The target is a flavodoxin-like domain-containing protein from the Asgard group.

Target sequence: MKALIIYFTLLDRTKKTAEVIGRALTNYEVDYVPFILTGTFGMKVSIQNQHNKGDFSTIERELSELEKIDQDYDLIVFGMPTYGDNPPGAFYEIVKRVNIKEQKIAIFATCSITGKKTLELMEKTVEDAGANIIDQARFKGFFKPKLKKASQFGHIINETPLSS

Starting minibinder sequence: MESKVKKIQRYYIKKFFKLVKKNPKIYKFVEKRFKELGQEDSFKSILKDLDNITDFQLQKATLVGQEYATKNGFSDDDVED

Predicted complex (target, then binder):
């Protein structure tokens, strides 16, 4: 089986979480599509603010490469950080660029203290796009998300039958 | 009245900034990031009085502290002891 893990990360918290989940998907051949902001720290914060206003010019190349994926995946996993109890603005554009109708999906959010609304907004967004969510989770930690829980999430998904 | 979320943020940030004061490597990292945000005065203000961090300063300090923690494997458990 093949899985695609699509994640957005500012400070590598979500990147580390995605990698732990991917390593737990031992029954899958796992591909990653990272959306990693580069540059100085001040530039990264400014770019995130632009995405929240609907300006995606800084990641248009990555979005275009996502649209060119010509492989079918048995599972797609979306992983997003939490910013003010919301996913990043880029998440909504990423979902528009990938065709997930009838696709089996897992979603996760990394968060500091709260993140319930982030996961709820992600769930609604992918369901409105016609996807089938098989599992979802939040990984909490003020300084560092709980990576043992992320590994457990990956192992549970790895053992979850996708066929009905 | 201050929310439960803000109380938790202040707890972690105060603990983190006690380490910033003691450790030159952490100090230089955090100072550089505050300068990059245009917030050097906020950095100095936080160091001057850890008990009176403004909400704006708390937001910036959280972002910087989380970056430091991610890069250096620093976790919530490391400040609760």
């Amino acid at each position: 089986m093949k899985a695609l893990i699509i994640y957005f990360t500012l400070l590598d918290r979500t990147k580390k979480t995605a990698e732990v989940i991917g390593r737990a998907l031992t029954n899958y051949e796992v591909d990653y599509v990272p959306f990693i902001l580069t540059g100085t720290f001040g530039m990264k914060v400014s770019i995130q603010n632009q995405h929240n206003k609907g300006d995606f010019s800084t990641i248009e190349r990555e979005l275009s490469e996502l649209e060119k994926i010509d492989q079918d995946y048995d599972l797609i996993v979306f992983g997003m950080p939490t910013y003010g109890d919301n996913p990043p603005g880029a998440f909504y554009e990423i979902v528009k660029r990938v065709n997930i109708k009838e696709q089996k999906i897992a979603i996760f959010a990394t968060c500091s203290i709260t993140g319930k609304k982030t996961l709820e907004l992600m769930e609604k967004t992918v369901e409105d796009a016609g996807a089938n969510i098989i599992d979802q989770a939040r990984f909490k930690g003020f300084f560092k998300p709980k990576l043992k829980k992320a590994s457990q999430f990956g192992h549970i998904i790895n053992e979850t039958p996708l066929s009905s | 009245m201050e929310s439960k979320v803000k109380k938790i943020q202040r707890y972690y940030i105060k603990k983190f900034f006690k380490l910033v004061k003691k450790n030159p490597k952490i100090y230089k990292f955090v100072e550089k990031r505050f300068k990059e945000l245009g917030q050097e005065d906020s950095f100095k203000s936080i160091l001057k009085d850890l008990d009176n961090i403004t909400d704006f300063q708390l937001q910036k300090a959280t972002l910087v502290g989380q970056e430091y923690a991610t890069k250096n494997g620093f976790s919530d458990d490391d400040v609760e002891d």

All structures and binding effects described here are predicted by computation rather than measured in a laboratory.

## Trial 1: Arg33Asn/Asp76Met

According to the structural model, Arg33Asn/Asp76Met decreases binding to the target. Binder position 33, in helix 2, rests against target Phe41 with either side chain. In helix 5, binder Asp76 lies against target Gly141 and Phe142 and hydrogen-bonds to the backbone of Phe142 and Phe143, whereas methionine only packs against Phe143. Losing those bonds is the likelier cause, though the two changes are not separated. The starting design remains the parent, the design on which the next trial builds.

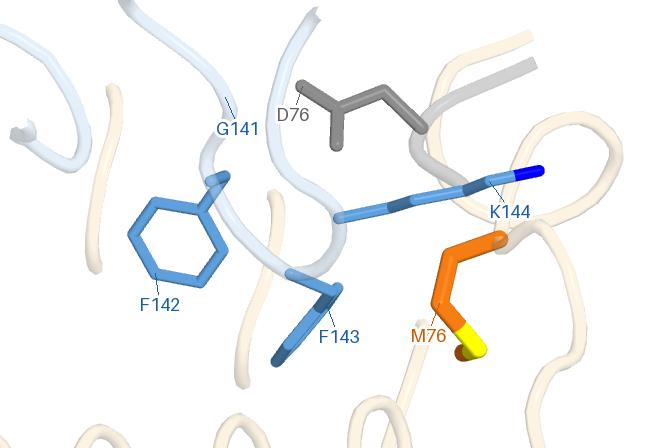
Asp76Met beside target Gly141 to Lys144, with the old side chain in gray, the new one in orange and target residues in blue. Only one of the repeated predictions is pictured each time, with dashes for its possible hydrogen bonds; a bond that most other predictions lack is treated as absent in the text.

## Trial 2: Glu67Arg/Ala69Thr

When you put Glu67Arg/Ala69Thr into the binder, predicted affinity falls sharply. In the parent's helix 4, Glu67 contacts target Leu11 and Phe41, and Ala69 contacts target Phe143. The variant cannot be placed reliably on the target. Either the charge reversal or a bulkier, branched residue beside Phe143 could be responsible, and neither change is kept.

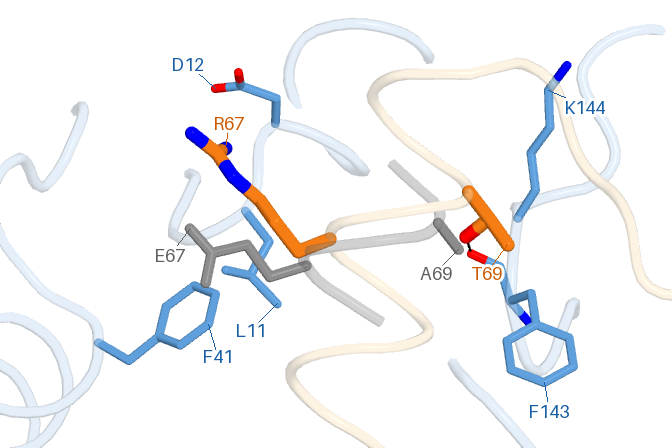
Glu67Arg/Ala69Thr with target Leu11, Asp12, Phe41, Phe143 and Lys144.

## Trial 3: Leu19Lys/Leu37Phe/Gly73Asp

With Leu19Lys/Leu37Phe/Gly73Asp, predicted binding improves. Binder position 19, in helix 1, has no lasting target contact before or after, and position 37, in helix 2, gives up its contact with target Phe41. The new Asp73, in a binder loop, brushes target Lys144, which also gains hydrogen bonds to the backbone of binder Ala69 and Asn72. An acid near this lysine plausibly helps, but no change can be credited alone. All three carry forward.

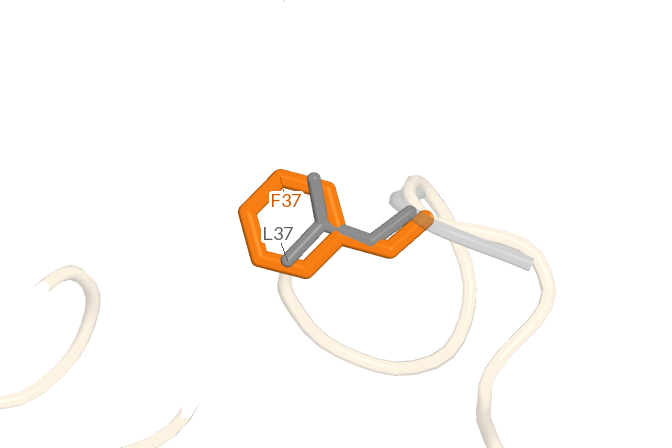
Leu37Phe, with the old binder overlaid on the new pose and no target residue near enough to draw.

## Trial 4: Ile8Asn/Gln66Ile/Asp76Ser

The Ile8Asn/Gln66Ile/Asp76Ser variant has greatly decreased predicted affinity relative to the parent. In the parent, Ile8 in helix 1 packs against target Ile113, Gln66 in helix 4 hydrogen-bonds to target Ser112 and the Phe142 backbone, and Asp76 holds that same stretch of backbone. No dependable bound structure emerges for the variant. Asparagine is less hydrophobic, isoleucine's side chain cannot hydrogen-bond and serine is short, so any of them could contribute. The parent stays.

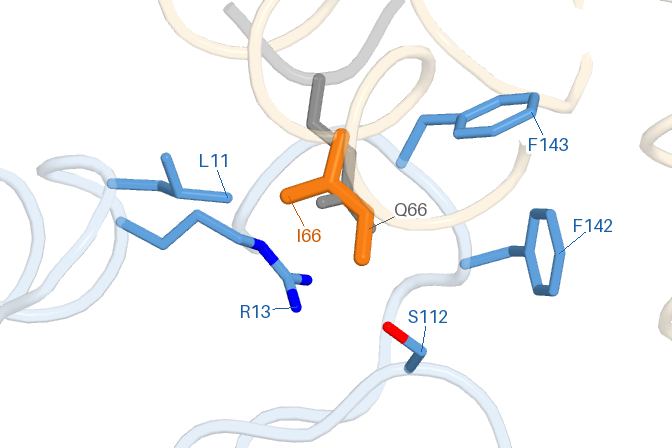
Gln66Ile with target Leu11, Arg13, Ser112, Phe142 and Phe143.

## Trial 5: Lys60Tyr

As far as binding the target goes, Lys60Tyr is predicted to be roughly neutral. Binder Lys60, in helix 4, only grazes target Phe41, and tyrosine finds no consistent contact. The position appears peripheral, and the parent keeps its lysine.

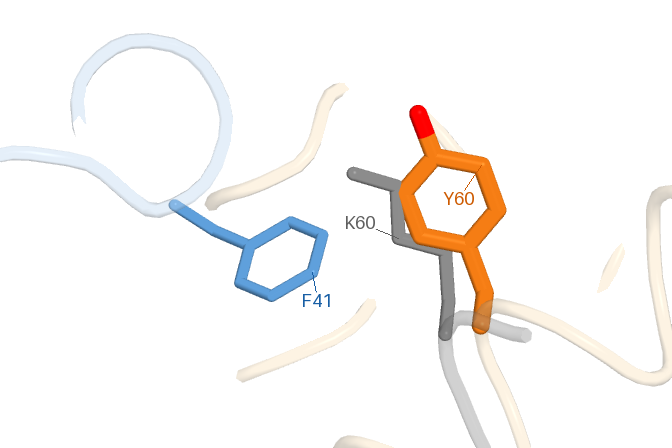
Lys60Tyr with target Phe41.

## Trial 6: Ile13Thr

According to the structural model, Ile13Thr decreases binding. Binder Ile13, in helix 1, packs against target Phe142, which the smaller, more polar threonine scarcely reaches. This suggests that the ring needs hydrophobic cover here. Ile13 stays.

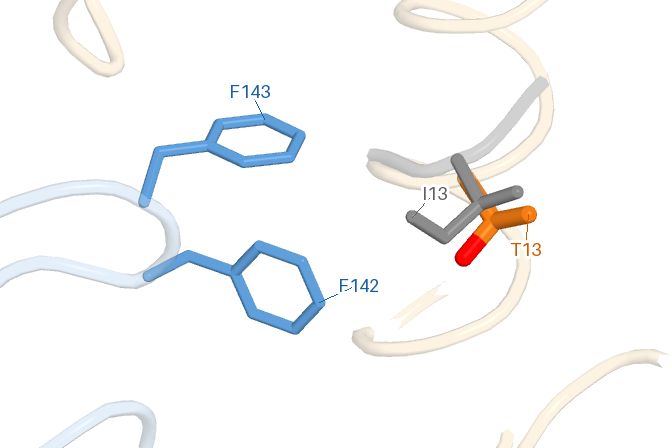
Ile13Thr with target Phe142 and Phe143.

## Trial 7: Asn72Thr/Asp76Ser

When you put Asn72Thr/Asp76Ser into the binder, computed affinity falls steeply. Binder position 72, in helix 4, keeps its backbone hydrogen bond to target Lys144. Ser76, however, only skims target Gly141 to Phe143 and makes none of aspartate's bonds to their backbone. Binder Gln66 also loses its bond to target Ser112. The missing carboxylate, a good acceptor for backbone amides, is the leading suspect, although Thr72 may contribute. Both changes are dropped.

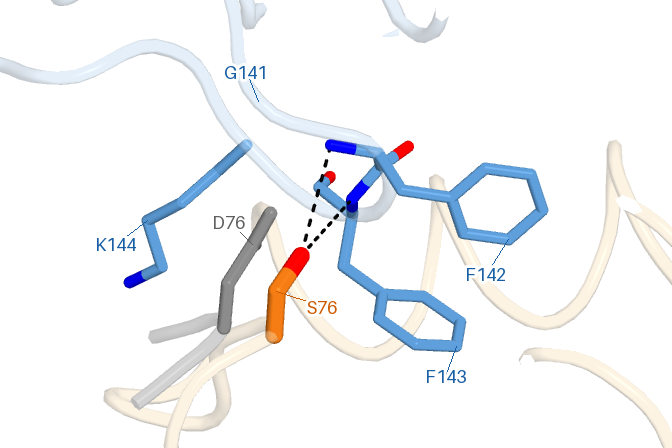
Asp76Ser with target Gly141, Phe142, Phe143 and Lys144.

## Trial 8: Val79Tyr

With Val79Tyr, modelled binding weakens. Binder Val79, in helix 5, sits against target Phe143, while tyrosine makes no stable contact, perhaps because its ring does not fit the same space. Target Lys144 gains a salt bridge to binder Asp73 but loses its bonds to the backbone of binder Ala69 and Asn72. The parent keeps valine.

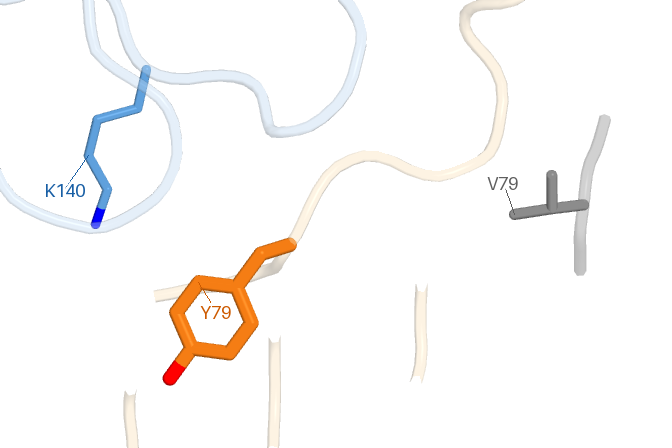
Val79Tyr with target Lys140, the old binder overlaid on the new pose.

## Trial 9: Tyr12Trp

For binding the target, Tyr12Trp is predicted to be detrimental. Either ring at this helix 1 position packs against target Phe142 and Phe143. With tryptophan, Phe143 gains contacts with binder Ile13 and Gln66 but loses binder Phe74. The larger ring may unsettle the aromatic cluster, though the contacts give no clear explanation. Tyr12 is retained.

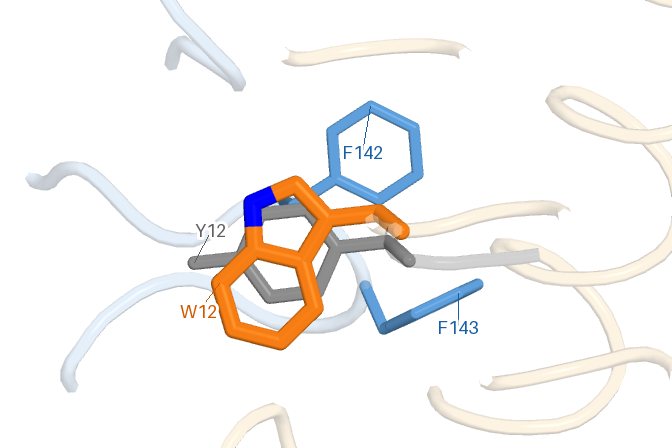
Tyr12Trp with target Phe142 and Phe143.

## Trial 10: Gln9Leu

The Gln9Leu variant has much lower predicted affinity than the parent. Binder Gln9, in helix 1, lies against target Phe142, and leucine keeps that contact while adding target Ile113. Elsewhere, the backbone of binder Ala69 loses its bond to target Lys144. These contacts do not explain so large a drop, and they warn against assuming that extra hydrophobic contact helps. Gln9 stays.

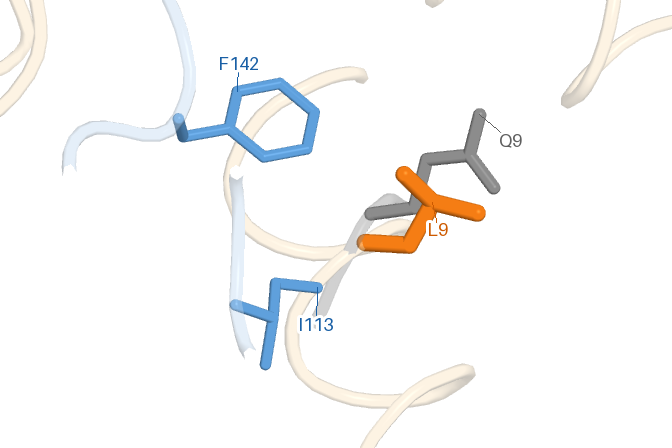
Gln9Leu with target Ile113 and Phe142.

## Trial 11: Leu63Ile/Ala69Gly

According to the structural model, Leu63Ile/Ala69Gly increases binding. In binder helix 4, Ile63 contacts target Phe41 as leucine does. Gly69 only brushes target Phe143 and Lys144, giving up alanine's packing and backbone hydrogen bond. Binder Asp73 now forms a salt bridge with Lys144, while binder Asn72 loses its bond to that lysine and binder Gln66 releases target Arg13 and Ser112. Removing the methyl group may let the target loop settle differently, but the effects of the two changes cannot be separated. Both enter the parent.

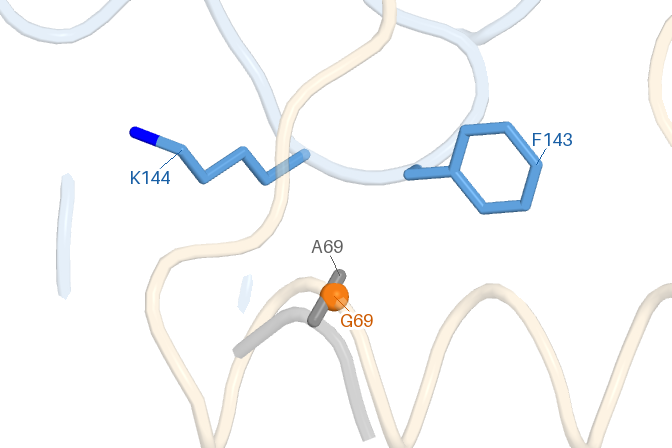
Ala69Gly with target Phe143 and Lys144.

## Trial 12: Ile8Val/Phe74Tyr/Asp76Ser

When you put Ile8Val/Phe74Tyr/Asp76Ser into the binder, expected affinity falls a long way. Binder Val8 still meets target Ile113, and Tyr74, in the binder loop, still meets target Phe143. Ser76 also touches Phe143, but the hydrogen bonds to the target backbone disappear again. That recurring loss points to position 76, without clearing the two conservative changes. The parent is unchanged.

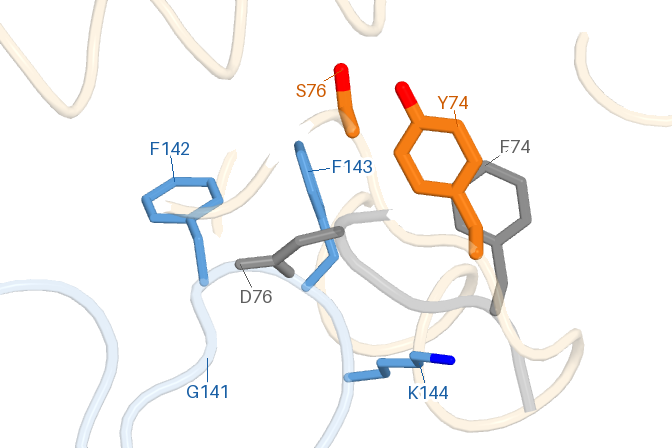
Phe74Tyr/Asp76Ser with target Gly141, Phe142, Phe143 and Lys144.

## Trial 13: Gly65Ala

With Gly65Ala, predicted binding holds about steady. The added methyl group in binder helix 4 turns a glancing contact with target Phe143 into packing. There seems to be room for it but no net benefit, and the parent keeps glycine.

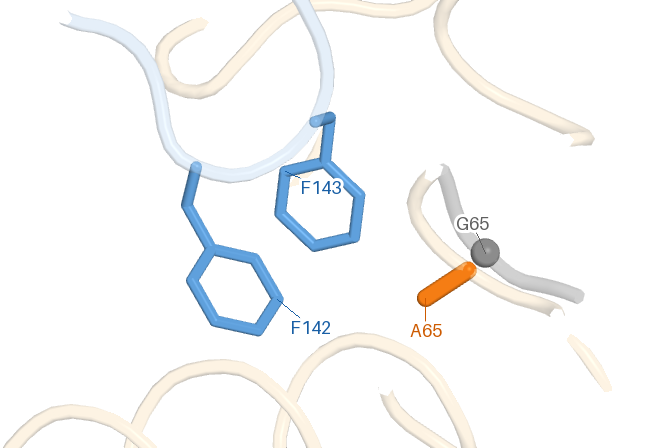
Gly65Ala with target Phe142 and Phe143.

## Trial 14: Thr70Val

The Thr70Val variant has increased predicted affinity relative to the parent. Binder Thr70, in helix 4, contacts target Asp12 and Lys16, and its backbone hydrogen-bonds to the lysine. Valine keeps Asp12 and exchanges Lys16 for target Arg13. Replacing a hydroxyl with a methyl preserves the shape and may suit the aliphatic parts of these residues, or cost less to bury. The change is kept.

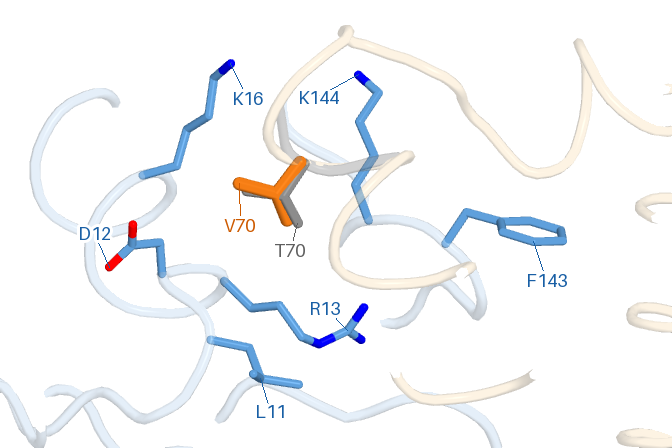
Thr70Val with nearby target residues, including Asp12, Arg13 and Lys16.

## Trial 15: Phe16Met/Ile63Ala/Gly69Arg

As far as binding goes, Phe16Met/Ile63Ala/Gly69Arg is predicted to be strongly detrimental. In the parent, Phe16 in helix 1 packs against target Phe143, Ile63 meets target Phe41, and Gly69 grazes target Phe143 and Lys144. The variant's placement is too uncertain to read contacts from. Lost aromatic packing, reduced hydrophobic cover and crowding by arginine are all possible causes. None of the changes is kept.

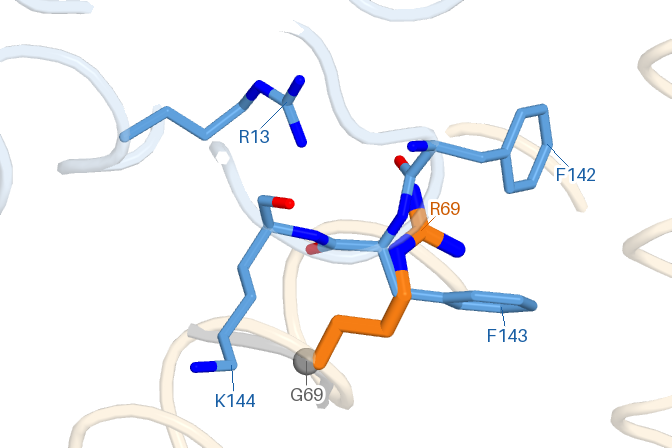
Gly69Arg with target Arg13, Phe142, Phe143 and Lys144, the variant overlaid on the parent's pose.

## The final design and what the target wants

The best design comes from trial 14 and carries Leu19Lys/Leu37Phe/Leu63Ile/Ala69Gly/Thr70Val/Gly73Asp. It is predicted to bind far better than the starting design, with a confidently modelled interface.

Final sequence: MESKVKKIQRYYIKKFFKKVKKNPKIYKFVEKRFKEFGQEDSFKSILKDLDNITDFQLQKATIVGQEYGVKNDFSDDDVED

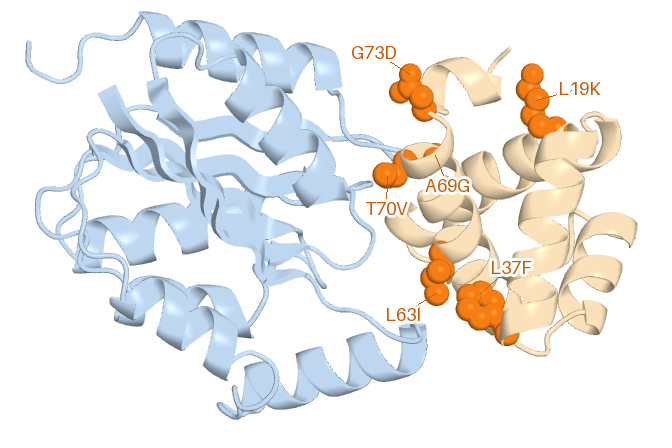
The final complex, with the target in pale blue, the binder in pale orange and side chains that differ from the start as orange spheres.

The predictions favor a binder that encloses the target loop from Gly141 to Lys144 with mostly hydrophobic and aromatic side chains. Binder Gln9, Tyr12, Ile13 and Thr62 surround target Phe142, while binder Tyr12, Phe16, Phe74 and Val79 surround target Phe143. On the flanks, binder Val5, Ile8 and Gln9 cover target Ile113, and binder Ile63 covers target Phe41.

They also favor polar partners for that loop. Binder Asp76 and Gln66 hydrogen-bond to its backbone, and binder Asp73 pairs with target Lys144. Every variant lacking Asp76 fares worse, although each carries other changes too. At binder position 70, valine is preferred to threonine. A small residue appears to suit position 69, though that evidence comes only from combined changes.

The predictions argue against replacing Asp76, crowding position 69, enlarging Tyr12 to tryptophan or Val79 to tyrosine, or exchanging Ile13 for threonine or Gln9 for leucine. Binder positions 60 and 65 tolerate the changes tried. Around the target's paired phenylalanines, fit appears to matter more than added bulk or hydrophobicity.